# Shaping a nanobody against NSFL1 cofactor p47

A proline sits in a loop just past a helix, with alanines and a valine nearby and polar side chains around them. This patch belongs to our target, NSFL1 cofactor p47 from Percomorphaceae (the sequence may cover just one domain). All structures and effects here are computed, so each verdict comes from a prediction, not an assay.

Target: MNSLRKRVTPEEFSSCSSFFLFLLLSSSSSSSSSATPELTSAASSAQQDQLDNESQASSLVTLDSSQPVTNIQIRLADGGRLVQRFNYTHRVSDVRQFVVAARPTMAAREFVLMTTFPNKELTDESQTLEQAKLLNAVIVQRLN

Starting nanobody: EVQLVESGGGLVQAGGSLRLSCVASGIISDDHTLAWYRQPPGNERDWVATILRDLTYYADSVKGRFTVSRDNAKNTLYLQMNSLEPEDTATYYCWDQTNRIWGQGTLVTVSS

Predicted structure:
């Protein structure tokens, strides 16, 4: 359906988005897939909403696979870490949109995007990722 | 440069509906992240809803009752509020995250 990213090859049986169908049957084997911790241990419906938001944020990034692609690691203000693919021609503003979609409650807080090494605020968000020298970079969300 | 002006607030009975508008003086587009916030009397400003392109997000307290939308041709953000409750009483603000600009606010009072 429309919930999948363009070429998603998820862990084939870890179907967290279809949890409503499996909940009543409790097919139960999905818990072992969480080897990549990025959240606190208090699992809840809030954690499921966050995973849904992260999935939707990925779907906002329209990749053109015929053009150069880069991986961007994003360190969120809440301690989360995401890796997302972008085209070289995507802009820093596209990274901001991704961050907002992944954490919509953070839209209330003014924040900046920063590089590491050097620590520098990305003030011209109209630049492409290539122009800003952000190919394969780590970008940090910092609350003001 | 860009200014946001909210309207549509007023007094309404519990269970009623209101539609808020936020008109931008500049161009808004699907690339703009727009949101509604509210500040109940004597309290901090709370997030209500966000729209980014065709995606919408809601605070738990308003899910199913409020709907955010936009009309880019009119440079306007909307909040449809249904099944209003007295705890929805607040000054409602629109927020343009892209330009980092707040509107002036419109007061909504829900009487029991």
């Amino acid at each position: 359906m429309n919930s999948l990213r363009k070429r998603v090859t998820p862990e084939e049986f870890s179907s967290c988005s279809s949890f409503f169908l499996f909940l009543l049957l409790s097919s139960s084997s999905s818990s072992s897939s969480s080897a990549t911790p990025e959240l606190t241990s208090a699992a809840s419906s809030a954690q499921q909403d966050q995973l849904d938001n992260e999935s939707q944020a990925s779907s906002l990034v329209t990749l053109d696979s015929s053009q150069p692609v880069t991986n961007i690691q994003i360190r969120l203000a809440d301690g989360g870490r995401l890796v997302q693919r972008f085209n070289y021609t995507h802009r820093v503003s596209d990274v901001r949109q991704f961050v907002v979609a992944a954490r919509p409650t953070m839209a209330a807080r003014e924040f900046v995007l920063m590089t590491t090494f050097p620590n520098k605020e990305l003030t011209d968000e109209s630049q492409t990722l290539e122009q800003a020298k952000l190919l394969n970079a780590v970008i940090v969300q910092r609350l003001n | 440069e860009v200014q946001l002006v909210e309207s549509g607030g007023g007094l309404v009975q519990a269970g009623g509906s209101l539609r808020l508008s936020c008109v931008a003086s500049g161009i808004i587009s699907d690339d703009h992240t727009l949101a509604w916030y509210r500040q109940p009397p004597g309290n901090e400003r709370d997030w209500v809803a966000t729209i980014l392109r065709d995606l919408t997000y809601y605070a738990d307290s308003v899910k199913g009752r409020f709907t955010v939308s936009r009309d880019n041709a009119k440079n306007t953000l909307y909040l449809q509020m249904n099944s209003l409750e007295p705890e929805d009483t607040a000054t409602y603000y629109c927020w343009d995250q892209t330009n980092r600009i707040w509107g002036q606010g419109t007061l909504v009072t829900v009487s029991s």

Numbering runs sequentially along each chain rather than following an antibody scheme. Substitutions are always in the binder, and each round is compared with the current lead, initially the starting nanobody.

## Round 1: Leu52Tyr/Arg53Thr/Gln97Met

Q: Keep or toss, judging by predicted binding?

A: Toss; predicted binding worsens. In the lead, CDR2's Leu52 packs against target Leu60 and Gln97, and Arg53 hydrogen-bonds to both. The binder's own Gln97, in CDR3, only grazes the target. The variant has no reliable pose, so disruption of CDR2's contacts is just one possible cause.

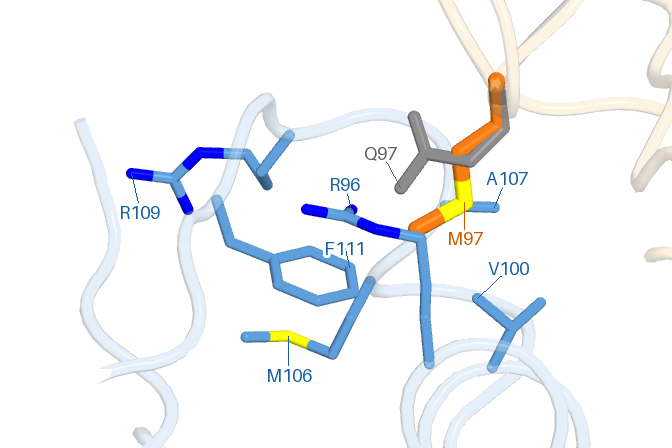
Gln97Met on the earlier pose near target Arg96, Val100 and Ala107, with the old side chain gray, the new one orange and target residues blue. Each close-up shows one of several predicted models, with close polar atoms joined by dashes; the text follows the consensus of the predictions, so the two can differ.

## Round 2: Tyr57Asn/Trp95Arg/Gln97Glu

Q: True or false: this would cost the binder some predicted binding.

A: True, binding is predicted to fall. Binder Tyr57 rests on target Pro104, while Trp95 bonds to the target's Ala107 backbone and lies against Glu110. Losing both aromatic rings may remove useful packing, but the model cannot place the variant with confidence.

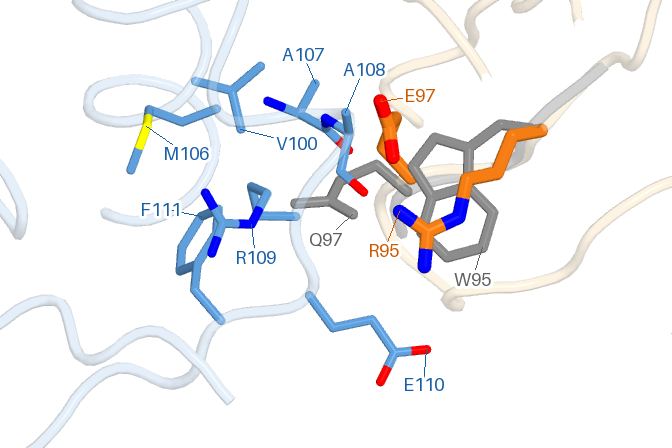
Gln97Glu and Trp95Arg on the earlier pose, near target Ala107, Ala108 and Glu110.

## Round 3: Leu55Asn/Tyr57Asn/Arg100Tyr

Q: Choose a label for the predicted effect: beneficial, detrimental or neutral.

A: Detrimental. Binder Leu55 covers target Gln56 and Leu60, and small, polar asparagines would seem poor replacements for it and Tyr57. Removing binder Arg100 from beside the like-charged target Arg96 is not enough to compensate. Again, no dependable pose emerges.

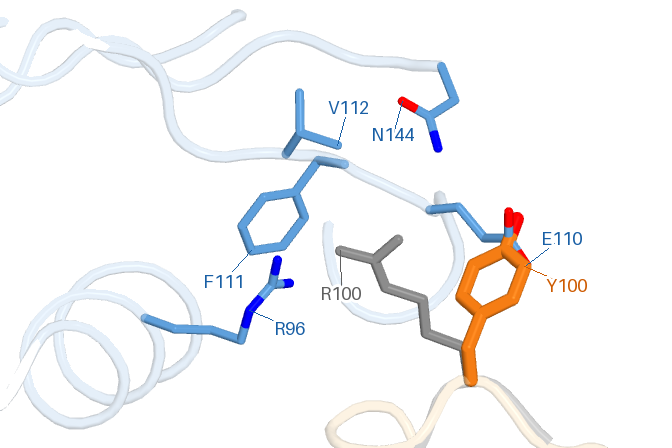
Arg100Tyr on the earlier pose, near target Arg96, Glu110 and Phe111.

## Round 4: Thr33Leu/Tyr57Phe

Q: In which direction does this shift predicted affinity?

A: Sharply upward, and this becomes the current lead. In CDR1, Thr33 packed on target Val100; the longer leucine also reaches target Gln97. As the pose shifts, Phe57 lies against target Gln56 and Leu60, leaving Pro104 to the binder's framework Tyr37. Each substitution removes a hydroxyl, which plausibly suits this nonpolar patch, though their contributions cannot be separated.

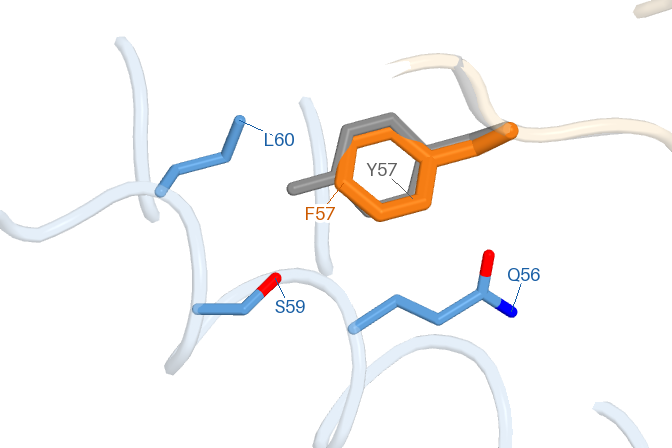
Tyr57Phe beside target Gln56, Ser59 and Leu60, with the old binder laid onto the variant's pose.

## Round 5: Leu52Ser/Leu55Ser/Tyr58Ile

Q: Does this make for a weaker binder in the prediction?

A: Not weaker, just about equivalent, so the lead stays. Both leucines packed on target Leu60. In a different pose, Ser52 merely brushes target Gln97 and Ser55 has no lasting contact; position 58 has none before or after. The contacts do not explain why this loss is tolerated.

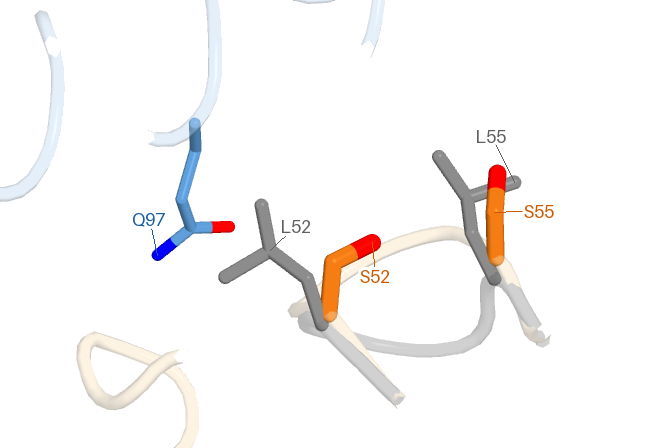
Leu52Ser and Leu55Ser with target Gln97, the old binder laid onto the variant's pose.

## Round 6: Phe57Trp/Arg100His

Q: Going by modelled binding, keep or toss?

A: Toss; it worsens greatly. Trp57 hydrogen-bonds to target Gln56 and reaches Ala101 and Pro104, but leaves Leu60, while binder Tyr37 loses Pro104. His100 gives up the arginine's salt bridge to target Glu125. Either the larger ring or the lost charge could be responsible.

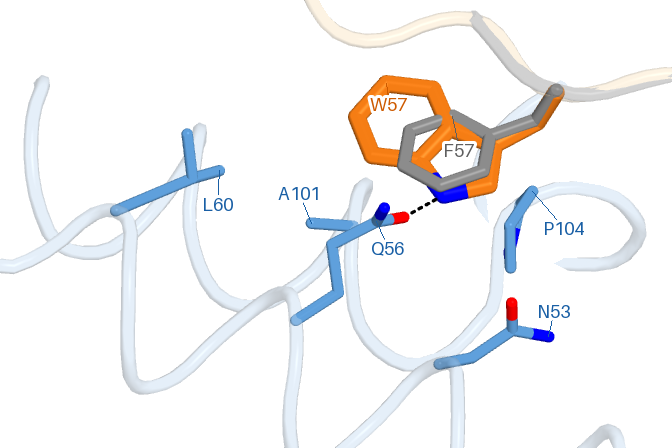
Phe57Trp near target Gln56, Leu60, Ala101 and Pro104, with the old binder laid onto the variant's pose.

## Round 7: Leu52Val/Gln97Asp/Asn99Tyr

Q: True or false: some predicted binding is lost here.

A: False; it gains predicted binding and becomes the current lead. Binder position 97 trades packing on target Val100 for a salt bridge with target Arg96. The shorter Val52 releases target Gln97 but keeps Leu60, and position 99 still makes no steady contact. Charge pairing may help, as may new CDR2 contacts with target Gln56 and Ser59.

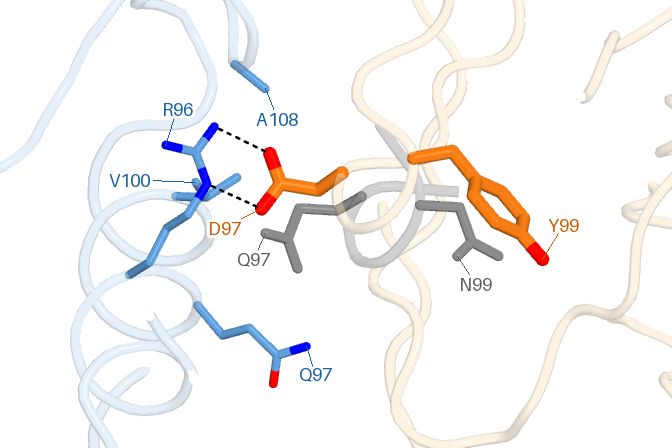
Gln97Asp and Asn99Tyr with target Arg96, Gln97, Val100 and Ala108.

## Round 8: Arg53Met/Arg100Trp

Q: Is the predicted effect beneficial, detrimental or neutral?

A: Strongly detrimental. In the lead, binder Arg53 bonds to the target's Leu60 backbone and Arg100 pairs with target Glu125. The neutral replacements cannot reproduce this side-chain chemistry, though with no trustworthy pose the cause is uncertain.

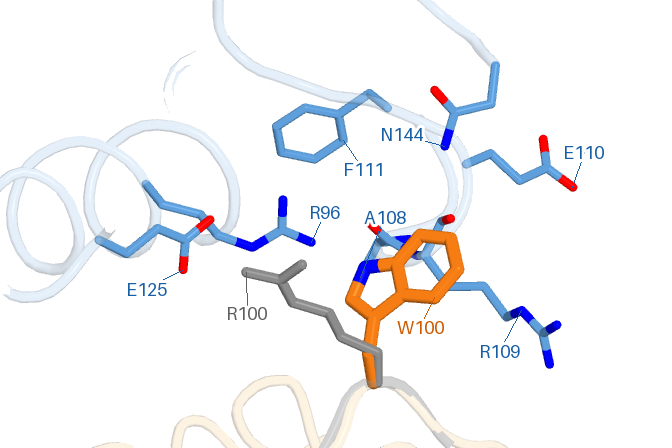
Arg100Trp on the earlier pose, near target Arg96, Glu110 and Glu125.

## Round 9: Asp31Thr/Leu55Thr/Arg100Trp

Q: Which way does predicted affinity move?

A: Steeply downward. Thr31 keeps the backbone hydrogen bond to target Gln97, and Thr55 holds target Leu60 but loses Ser59. Trp100 spreads over target Val100, Arg109, Glu110 and Phe111, yet the salt bridges to target Glu125 and Arg96 disappear. The added packing apparently does not repay the losses.

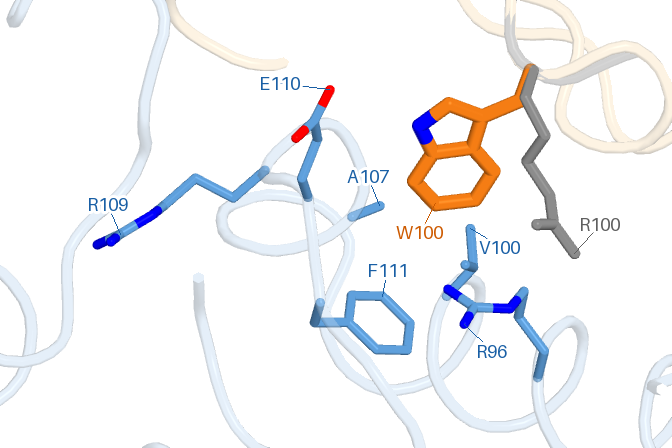
Arg100Trp near target Val100, Arg109, Glu110 and Phe111, with the old binder laid onto the variant's pose.

## Round 10: Leu33Ile/Asp54Arg/Thr56Leu

Q: Might this be a weaker binder, as modelled?

A: Stronger, in fact, and it becomes the current lead. Ile33 keeps the leucine's partners, target Gln97 and Val100. Where Asp54 made no steady contact, arginine bonds to the target's Ser59 backbone and packs on Leu60. Leu56 gives up a backbone bond to target Gln56, while binder Tyr37 now bonds to the backbone of target Thr105, Ala107 and Ala108. Arginine's reach and this reseating may both contribute.

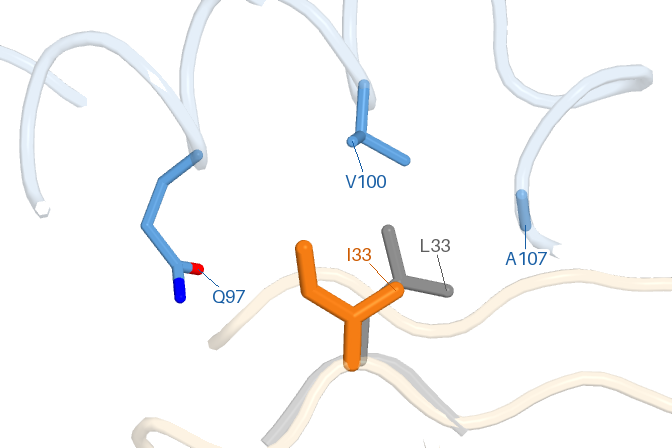
Leu33Ile beside target Gln97, Val100 and Ala107, with the old binder laid onto the variant's pose.

## Round 11: Val52Ile/Arg100Tyr

Q: On predicted binding, is this one to keep or toss?

A: Toss; it worsens. Val52 by now nestles among target Leu60, Gln97, Val100 and Ala101, and the larger isoleucine finds no new partner. Tyr100 swaps proximity to target Arg96 for a hydrogen bond with Glu110. However, the pose shifts and binder Arg53 loses its salt bridge to target Asp94, which may matter more.

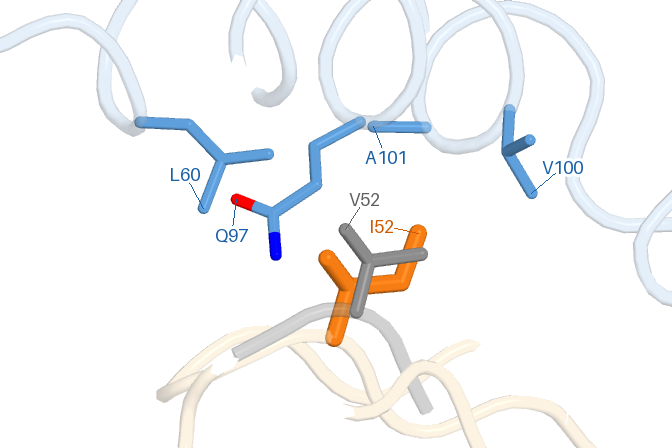
Val52Ile among target Leu60, Gln97, Val100 and Ala101.

## Round 12: Asp31His/Arg54Asn/Arg100Glu

Q: True or false: this costs predicted binding.

A: True. His31 preserves the backbone bond to target Gln97, but the short Asn54 loses target Ser59 and scarcely reaches Leu60. Glu100 might be expected to pair with target Arg96, yet only skims target Lys6. Binder Arg53 again parts from target Asp94, so weakened CDR2 anchoring is a plausible cause.

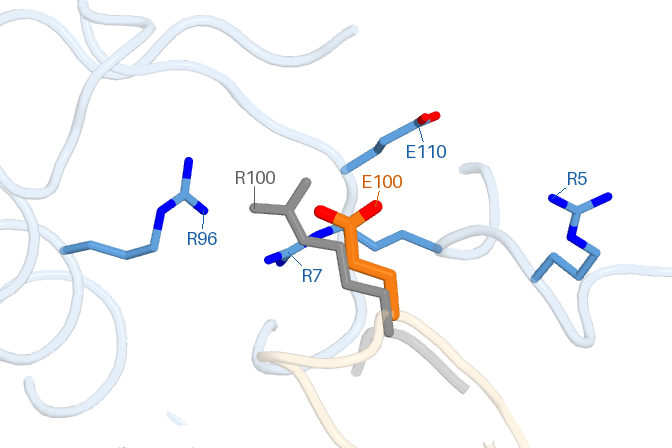
Arg100Glu with target Arg5, Arg7, Arg96 and Glu110.

## Round 13: Ile33Leu/Asp97Tyr

Q: Which label fits the prediction: beneficial, detrimental or neutral?

A: Detrimental, by a wide margin. Leu33 keeps the same partners. Binder Asp97, by now only glancing target Arg96 and Ala107, becomes a ring packed on target Val100 and Ala107. Binder Tyr37 and Trp47 lose backbone bonds to the target's Pro104 loop. Since leucine served in earlier leads, tyrosine's bulk is a suspect, though untested alone.

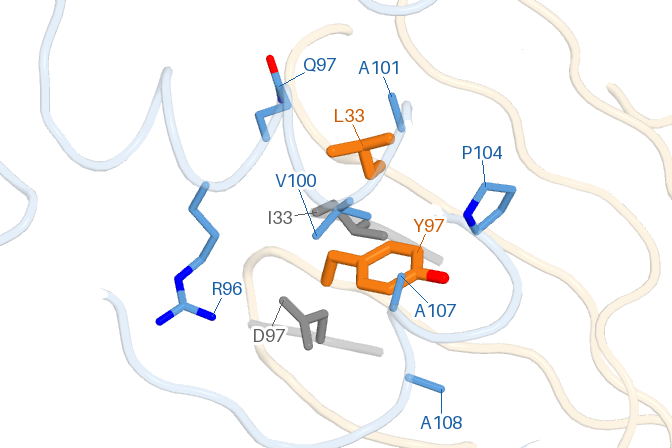
Ile33Leu and Asp97Tyr near target Gln97, Val100 and Ala107.

## Round 14: Arg53Gln/Leu55Tyr/Asp97Ser

Q: Where does predicted affinity go?

A: Downward. Gln53 hydrogen-bonds to target Gln97 but cannot form a salt bridge with target Asp94. Tyr55 keeps the leucine's packing and bonds to the target's Ser59 backbone, while binder Arg54 loses its own bond there. Ser97 makes no lasting contact. The new neutral contacts seem not to replace what the arginines provided.

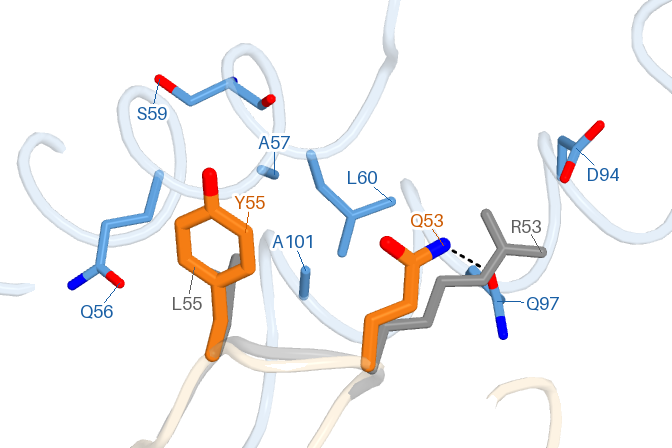
Leu55Tyr and Arg53Gln near target Ser59, Leu60, Asp94 and Gln97.

## Round 15: Ile33Met/Arg54Ser

Q: Is this binder predicted to be weaker?

A: Yes, much weaker. The flexible Met33 still packs on target Gln97 and Val100, but Ser54 loses the arginine's hold on target Ser59 and Leu60. Binder Tyr37 slips back to target Pro104, abandoning Thr105, Ala107 and Ala108. Either substitution could drive this shift.

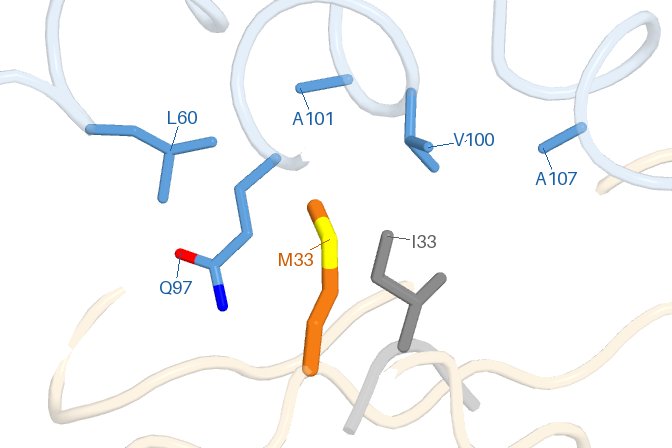
Ile33Met near target Gln97, Val100 and Ala107.

## What this target wants

The best design is the round 10 lead, carrying Thr33Ile/Leu52Val/Asp54Arg/Thr56Leu/Tyr57Phe/Gln97Asp/Asn99Tyr. It is predicted to bind far better than the start, with a confidently modelled interface.

Final nanobody: EVQLVESGGGLVQAGGSLRLSCVASGIISDDHILAWYRQPPGNERDWVATIVRRLLFYADSVKGRFTVSRDNAKNTLYLQMNSLEPEDTATYYCWDDTYRIWGQGTLVTVSS

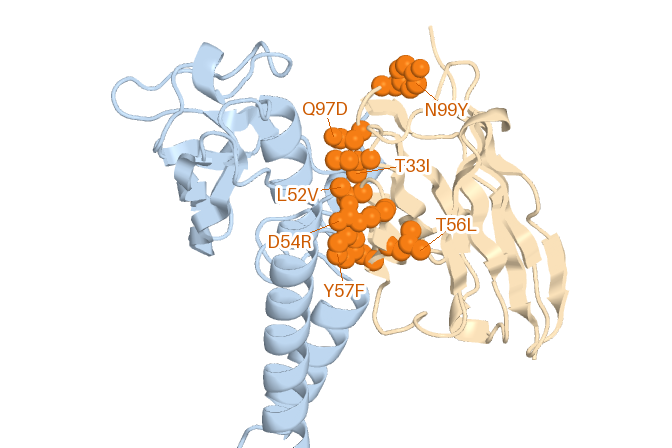
The final complex, with the target pale blue, the binder pale orange and side chains that differ from the start as orange spheres.

No substitution was tested alone, so these preferences are inferences. The predictions favor a nonpolar center: binder Ile33 on target Val100, a compact Val52 between target Leu60 and Ala101, Leu55 on target Leu60, and Phe57 against target Gln56 and Pro104. Binder Tyr37, Trp47, Thr50 and Trp95 supply hydrogen bonds to the target's loop backbone from Pro104 to Ala108.

Around that center, the predictions favor long, charged side chains: binder Arg53 for target Asp94 and Arg54 for the target's Ser59 backbone. Framework Glu44 and Lys63 pair with target Arg7 and Asp49. Binder Arg100 appears worth keeping despite the nearby like charge, since every variant replacing it fares worse.

The predictions disfavor combinations that shorten binder position 54, remove the charge at 53, or put tryptophan at 57 or tyrosine at 97. An added contact tends not to pay when the pose shifts and existing salt bridges or backbone bonds are lost.